The site posed a problem of mixed chemistry: a face made mostly of β-strands, where greasy side chains lay among carboxylates and backbone groups that would need new partners once water was displaced. It belonged to a DUF6916 family protein from Bacterioplanoides, and the starting binder was a three-helix miniprotein of 63 residues.

Target: MDYSLFKSVEGQTFHLADFTPDILTLKEVSDKNINGQWYTFSLLFSSNNNSLSQATYQLSHPELGKLDVFLVPIGKYYPDCDEMVYECVFNLPADDA

Starting binder: QPESSNEYLKENPEIYQRASDKIDERLEKLKKEAGLDDEEGYEEYIARARQIVRETILEVLSQ

Structure prediction before any mutation:
Amino acid sequence: MDYSLFKSVEGQTFHLADFTPDILTLKEVSDKNINGQWYTFSLLFSSNNNSLSQATYQLSHPELGKLDVFLVPIGKYYPDCDEMVYECVFNLPADDA
Amino acid sequence: QPESSNEYLKENPEIYQRASDKIDERLEKLKKEAGLDDEEGYEEYIARARQIVRETILEVLSQ
């Protein structure tokens, strides 16, 4: 799973890998930061499910398949917003082939 | 060696818990300091919160 794949699906929905139809919308893929042999970027998700605790979840997407993500609840974007936003950080080895 | 930070945290419960605890502490502090009620304040809070999460995870992964 790499940065360009996530950029290609920015704005699309992901499903929690369970039998309930909870969804997360990928609101933003951050710019990537390269540091030697590693690069970092993060994903900002939103969801009407405002009760997801800080934990690792399995998500699914029709193009990306299944992925494990550590989600951090950040807060609501507006005071009256029903949606919660969640941050997920990726730190991946850079390809230096 | 794990392929990503998410896989590494999943495989290492003690490191996972340390990252989780630090994030909780730092975000709670930020919320108390933010003190804003309008849309402008929330946008700045979100940007700072995302930065804290990224920095904290990278910090823990480097330990």

Every structure and every effect on binding described here was computed by a predictive model, and none was measured.

The first mutant was p.Ser5Asn, in helix 1 of the binder, where the serine hydrogen-bonded to the backbone of target Val89 and Asn91. Under this swap, predicted affinity did not move appreciably. The asparagine still bonded to both residues and added packing on target Phe90, but a main-chain bond to Asn91 disappeared, perhaps an even trade. The starting design remained the current lead.

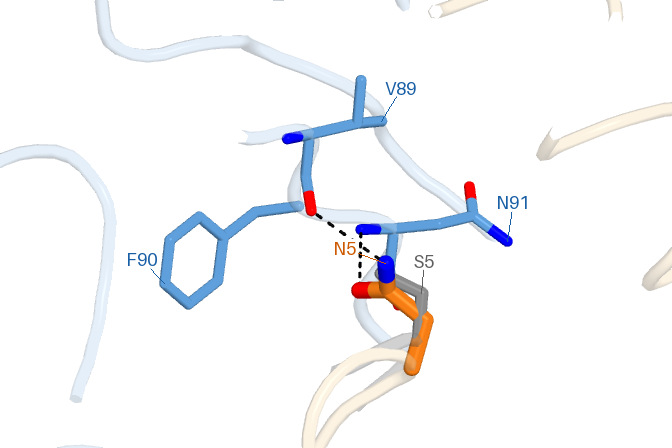
p.Ser5Asn beside target Val89, Phe90 and Asn91, with the old side chain gray, the new one orange and the target blue. These views use one predicted model apiece and draw its polar contacts as dashes; the discussion ignores those that don't recur across predictions.

Next door, in the binder's N-terminal loop, p.Ser4Thr replaced a serine resting on target Leu92. As a result, modelled affinity held about level. Threonine, with its extra methyl, reached target Phe90 as well, while binder Arg54 stopped packing on target Ser42. The swap was not kept.

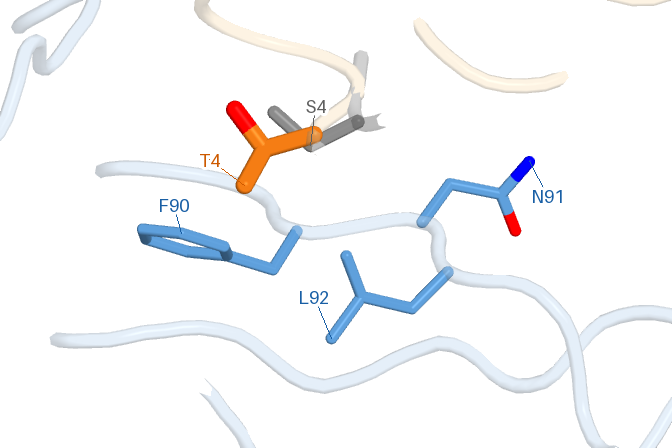
p.Ser4Thr with target Phe90, Asn91 and Leu92.

In helix 1, p.Leu9Glu changed a leucine that lay against target Phe70. This variant's predicted grip was looser than before, and it was dropped. The glutamate hydrogen-bonded to target Thr56 but gave up the ring, and binder Ser5 lost its bonds to the target backbone. A carboxylate was probably a poor cover for an aromatic surface.

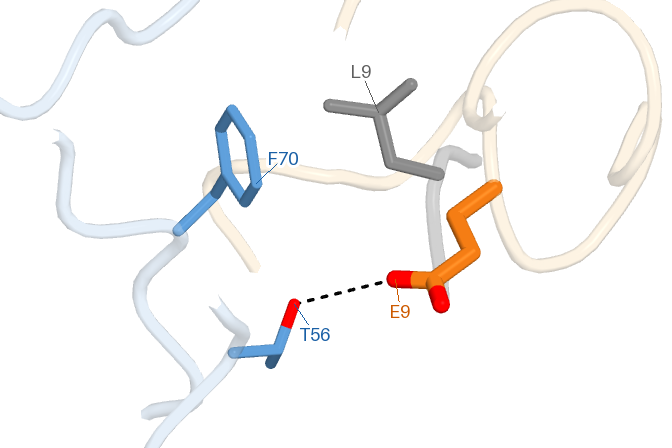
p.Leu9Glu with target Thr56 and Phe70.

In helix 2, p.Leu27Ile altered a residue that only grazed target Val72, Pro73 and Ile74. The computed verdict was essentially unchanged binding. The isoleucine made no lasting contact, suggesting that little had depended on that touch, and the current lead stood.

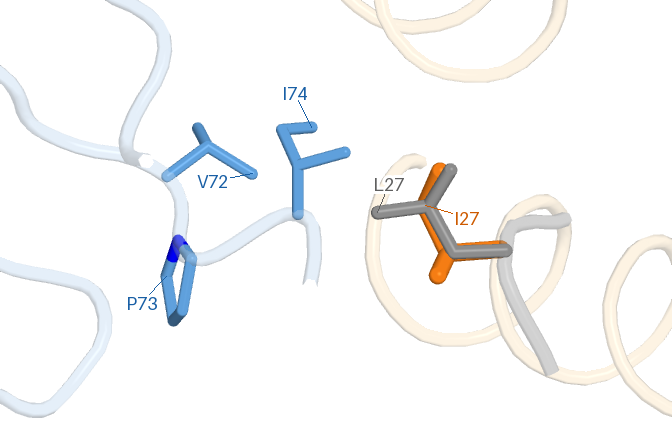
p.Leu27Ile near target Val72, Pro73 and Ile74.

The mutant p.Glu39Asp shortened a helix 3 side chain that brushed target Tyr78. In the model, this left the complex about as stable as before, and it was not adopted. The aspartate had no regular partner. Here and in the previous mutant, binder Arg54 lost its salt bridge to target Glu87 at no evident cost.

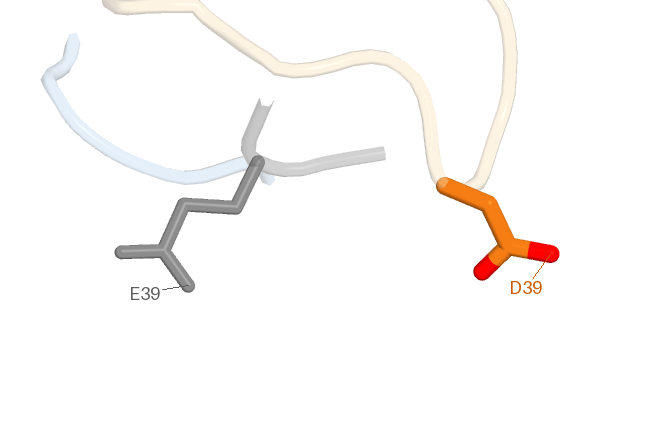
p.Glu39Asp, with the old binder laid onto the new pose and no target residue near enough to draw.

At the far end of helix 3, p.Ser62Asn replaced a serine with no persistent target contact. After the swap, predicted affinity was much the same. The asparagine stayed clear of the target too, which would explain the indifference, and the current lead was unchanged.

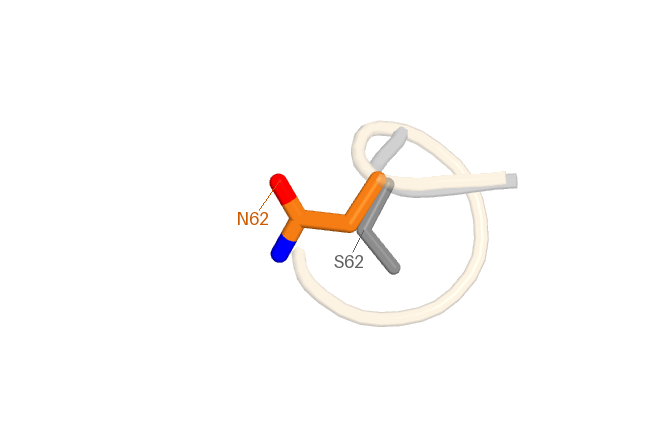
p.Ser62Asn, with no target residue within drawing range.

The next mutant combined p.Ser5Asn with p.Ile15Val, p.Tyr16Leu and p.Asp24Ser in helix 2. Ser5 had bonded to the target backbone, Ile15 had no steady partner, Tyr16 lay on target Phe70, and Asp24 hydrogen-bonded to target Gln54. Under these swaps, predicted affinity moved upward, and this became the current lead. Asn5 again added target Phe90, Val15 stayed off the target, Leu16 kept the Phe70 contact, and Ser24 only skimmed Gln54. Binder Lys10 also settled against target Thr56. Shedding a negative charge near an acidic target may have helped, but no single swap could take the credit, and p.Ser5Asn alone had been neutral.

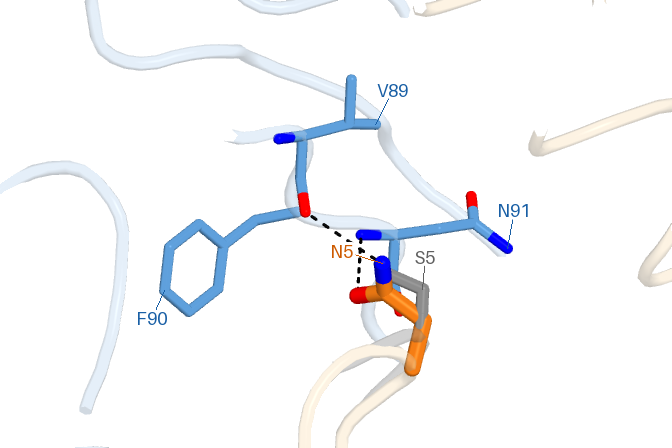
p.Ser5Asn in the combined mutant, with target Val89, Phe90 and Asn91.

On that background, p.Glu3Lys reversed the charge of an N-terminal loop residue that had no stable contact. Modelled affinity held roughly steady as a result. The lysine merely brushed target Trp38 and Pro93, neither of which offered it a countercharge, and it was not retained.

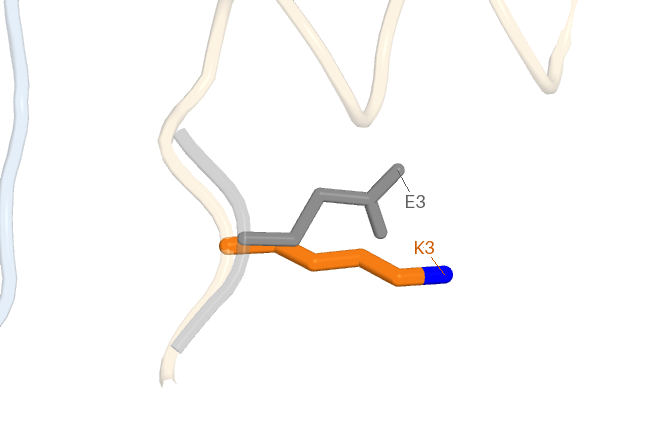
p.Glu3Lys, with no target residue close enough to show.

Helix 3 then received p.Glu39Lys, p.Tyr45Lys, p.Val53Lys and p.Leu61Asp together. In the current lead, Glu39 rested on target Tyr78, Tyr45 packed on target Ile74 and bonded to its backbone, Val53 sat against target Val72 and Glu87, and Leu61 grazed target Asn91. The variant's predicted grip was far looser, and it was discarded. The model could not place it reliably, so there were no new contacts to read. Putting charges where Tyr45 and Val53 had covered hydrophobic side chains was a plausible cause, though neither swap was tested alone.

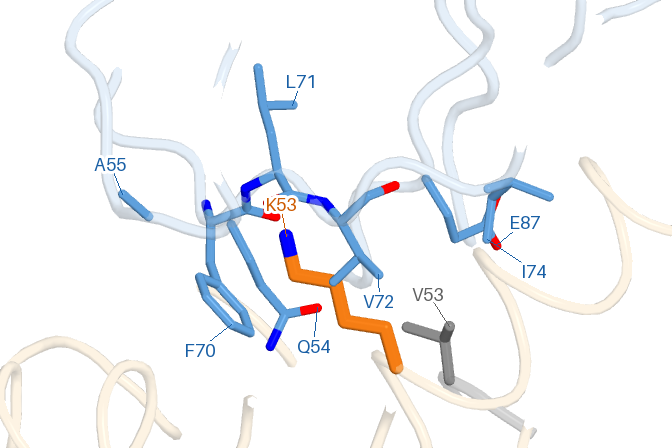
p.Val53Lys, with the variant laid onto the earlier pose among target residues including Phe70, Val72, Ile74 and Glu87.

Also in helix 3, p.Ile46Trp enlarged a residue that packed on target Ile74. The predicted verdict was little change in binding, so the isoleucine stayed. The indole spread across target Ile74, Gly75, Lys76, Tyr77 and Val85, but binder Ala49 lost its contact with Ile74, and binder Arg50 its hydrogen bond to target Ser42. The added bulk seemed to gain surface at its neighbors' expense.

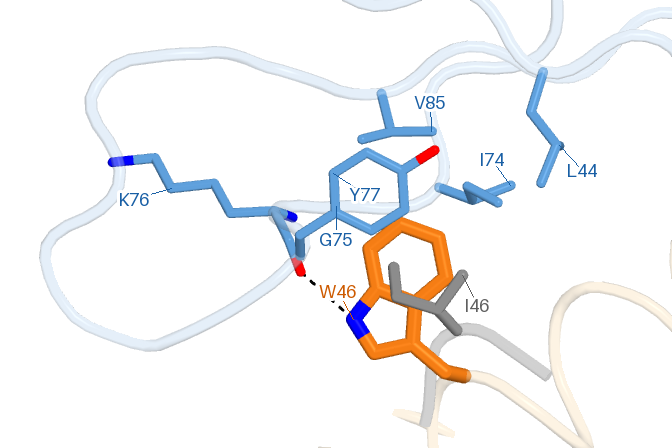
p.Ile46Trp with target Leu44, Ile74 through Tyr77, and Val85.

One turn earlier, p.Tyr42Lys replaced a ring that lay along target Lys76, Tyr77, Tyr78 and Pro79. The swap was predicted to stabilize the complex, and it joined the current lead. The lysine touched only Tyr77, but binder Leu36 and Tyr45 now packed on that ring too, and binder Glu43 reached Pro79. A slimmer, flexible side chain may have let the target loop nestle closer. Positive charge could also have suited this acidic protein, although no salt bridge appeared.

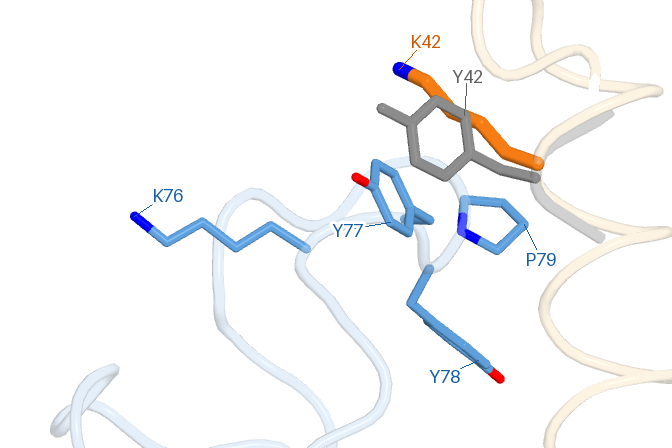
p.Tyr42Lys with target Lys76, Tyr77, Tyr78 and Pro79.

Another mutant joined p.Leu9Asp, p.Lys10Glu, p.Ile23Gly and p.Leu36Ile. Leu9 had covered target Phe70, Lys10 lay on target Thr56 and paired with target Asp68, Ile23 in helix 2 packed on target Val72, and the loop residue Leu36 met target Tyr77. After these swaps, predicted affinity was far lower, with no trustworthy bound arrangement, and none was kept. Blame could not be apportioned, but the acid at position 9 echoed p.Leu9Glu, Glu10 would be expected to repel Asp68, and glycine offered neither packing nor helix stability.

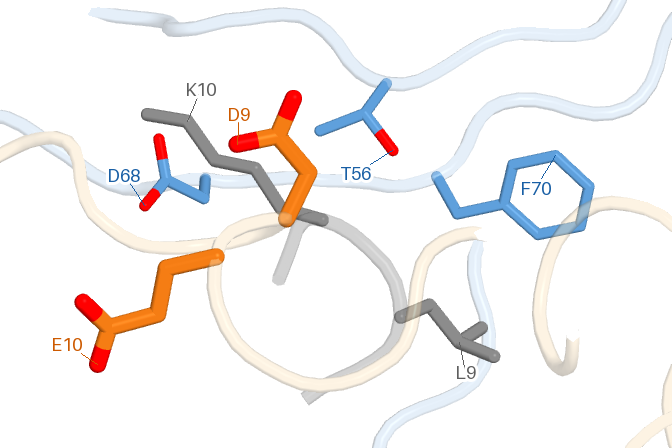
p.Lys10Glu and p.Leu9Asp, with the variant laid onto the earlier pose beside target Thr56, Asp68 and Phe70.

Then came p.Asn6Phe, p.Lys10Thr, p.Leu16Phe and p.Leu61Met. Asn6, in helix 1, had packed on target Asp68 and Val69 and hydrogen-bonded to the backbone of target Phe70 and Val89. Lys10 held its salt bridge, Leu16 lay on Phe70, and Leu61 skimmed target Asn91. Under this set, modelled affinity moved sharply downward, and the current lead stood. Phe6 lay on target Thr56 and Asp68 without the backbone bonds, Thr10 had no lasting contact, and binder Leu9 came off Phe70. Phe16 stayed on Phe70, while Met61 packed on target Trp38 and Asn91. The lost polar pairings were the likeliest cause, though the swaps were confounded.

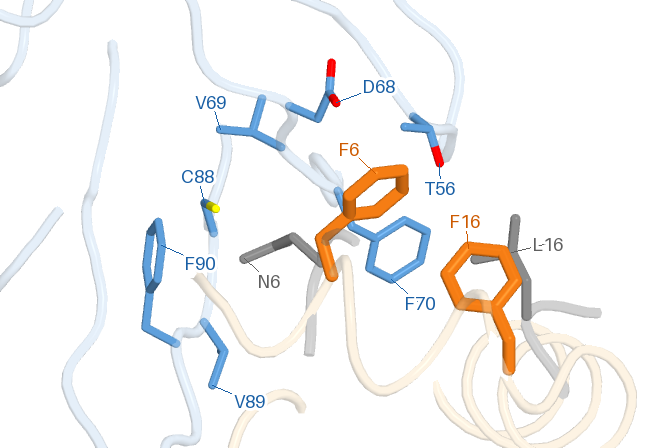
p.Asn6Phe and p.Leu16Phe among target residues including Thr56, Asp68, Phe70 and Val89.

In helix 2, p.Ala19Val enlarged a residue with no regular target partner. As a result, computed affinity held about where it was. The valine reached target Phe70, but binder Leu9, Leu16 and Ile57 already attended that ring, so further cover may have been redundant. The alanine was kept.

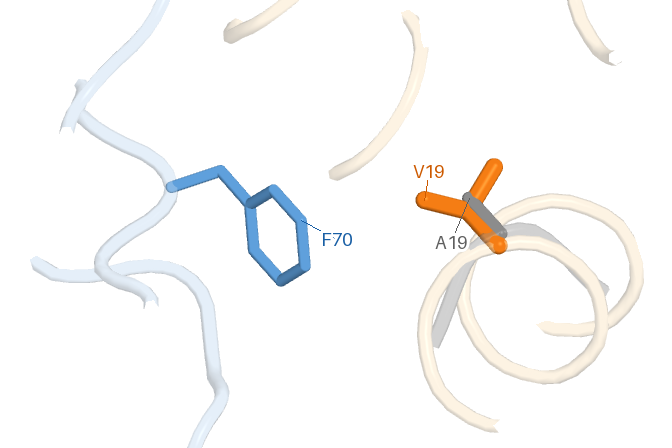
p.Ala19Val beside target Phe70.

The swap p.Ser4Thr returned on the current lead, where the serine only grazed target Asn91 and Leu92. The variant's predicted grip was tighter than before, and it became the current lead. Threonine packed on target Phe90 and Leu92, just as it had when the swap was neutral, so its contacts alone did not explain the difference. The serine's poorer contact in this background may have left more to gain.

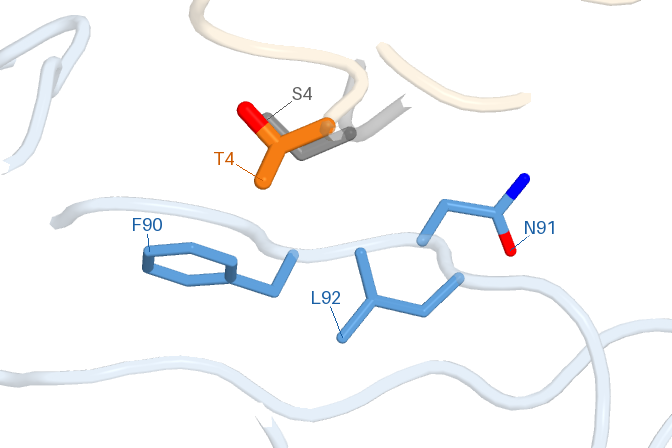
p.Ser4Thr in the later background, with target Phe90, Asn91 and Leu92.

Back in helix 1, p.Lys10Tyr replaced the lysine that lay on target Thr56 and paired with target Asp68. The predicted verdict was greatly reduced binding, and the lysine stayed. Tyrosine preserved the Thr56 packing but could not form the salt bridge. This single swap pointed to the charge pair as important, consistent with the combined mutants carrying glutamate or threonine here.

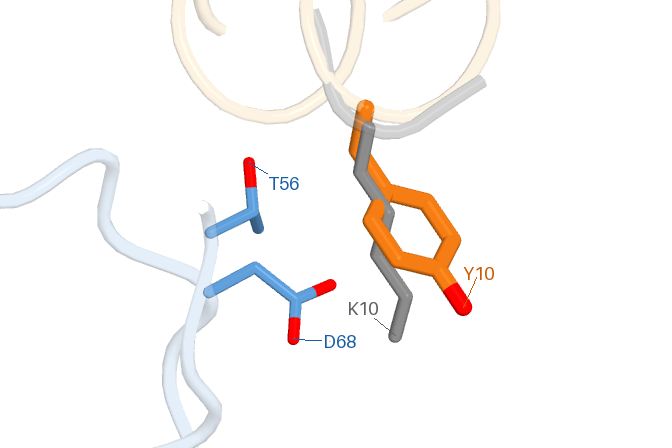
p.Lys10Tyr with target Thr56 and Asp68.

The mutant p.Asn6Leu exchanged the amide that touched target Val69 and bonded to the backbone of target Phe70 and Val89 for a hydrocarbon of similar size. It was predicted to destabilize the complex and was set aside. Leucine packed on target Asp68, Val69 and Phe70, but the hydrogen bonds were gone, and binder Leu9 again left Phe70. As with phenylalanine here, added packing apparently could not repay leaving backbone groups unpaired.

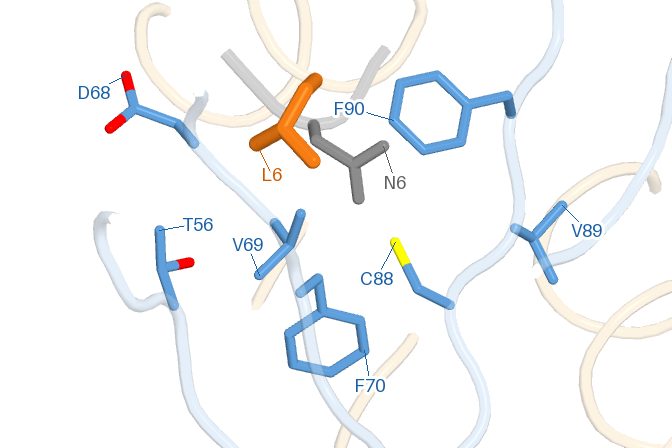
p.Asn6Leu among target residues including Asp68, Val69, Phe70 and Val89.

The best design overall carried p.Ser4Thr, p.Ser5Asn, p.Ile15Val, p.Tyr16Leu, p.Asp24Ser and p.Tyr42Lys. It was predicted to bind far better than the start, with a confidently modelled interface.

Final binder: QPETNNEYLKENPEVLQRASDKISERLEKLKKEAGLDDEEGKEEYIARARQIVRETILEVLSQ

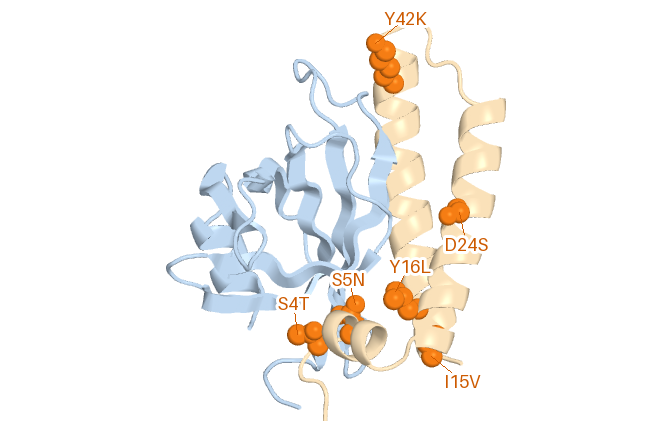
The whole final complex, with the target pale blue, the binder pale orange and the side chains that differ from the start as orange spheres.

The predictions favored a binder with precise polar anchors around a hydrophobic center. The clearest preferences lay in helix 1: an amide at position 6 for the backbone of target Phe70 and Val89, a positive charge at 10 for target Asp68, and a hydrophobe at 9 for the Phe70 ring. Binder Leu16, Ile23, Tyr45, Ala49, Val53 and Ile57 completed the cover over target Phe70, Val72, Ile74 and Val89. Binder Arg50 paired with target Glu28 and Glu87, and Arg54 with Glu87, although neither arginine was ever swapped.

At the edges, the model preferred lysine to tyrosine at binder position 42, beside target Tyr77, and in the later background threonine at 4, against target Phe90 and Leu92. Small polar residues at binder position 5 served the backbone of target Val89 and Asn91. The predictions argued against acids near target Phe70, against trading the polar anchors for hydrophobic bulk and, less directly, against lysines in the nonpolar face of helix 3. Extra contact alone, as at binder positions 19 and 46, brought no clear predicted gain.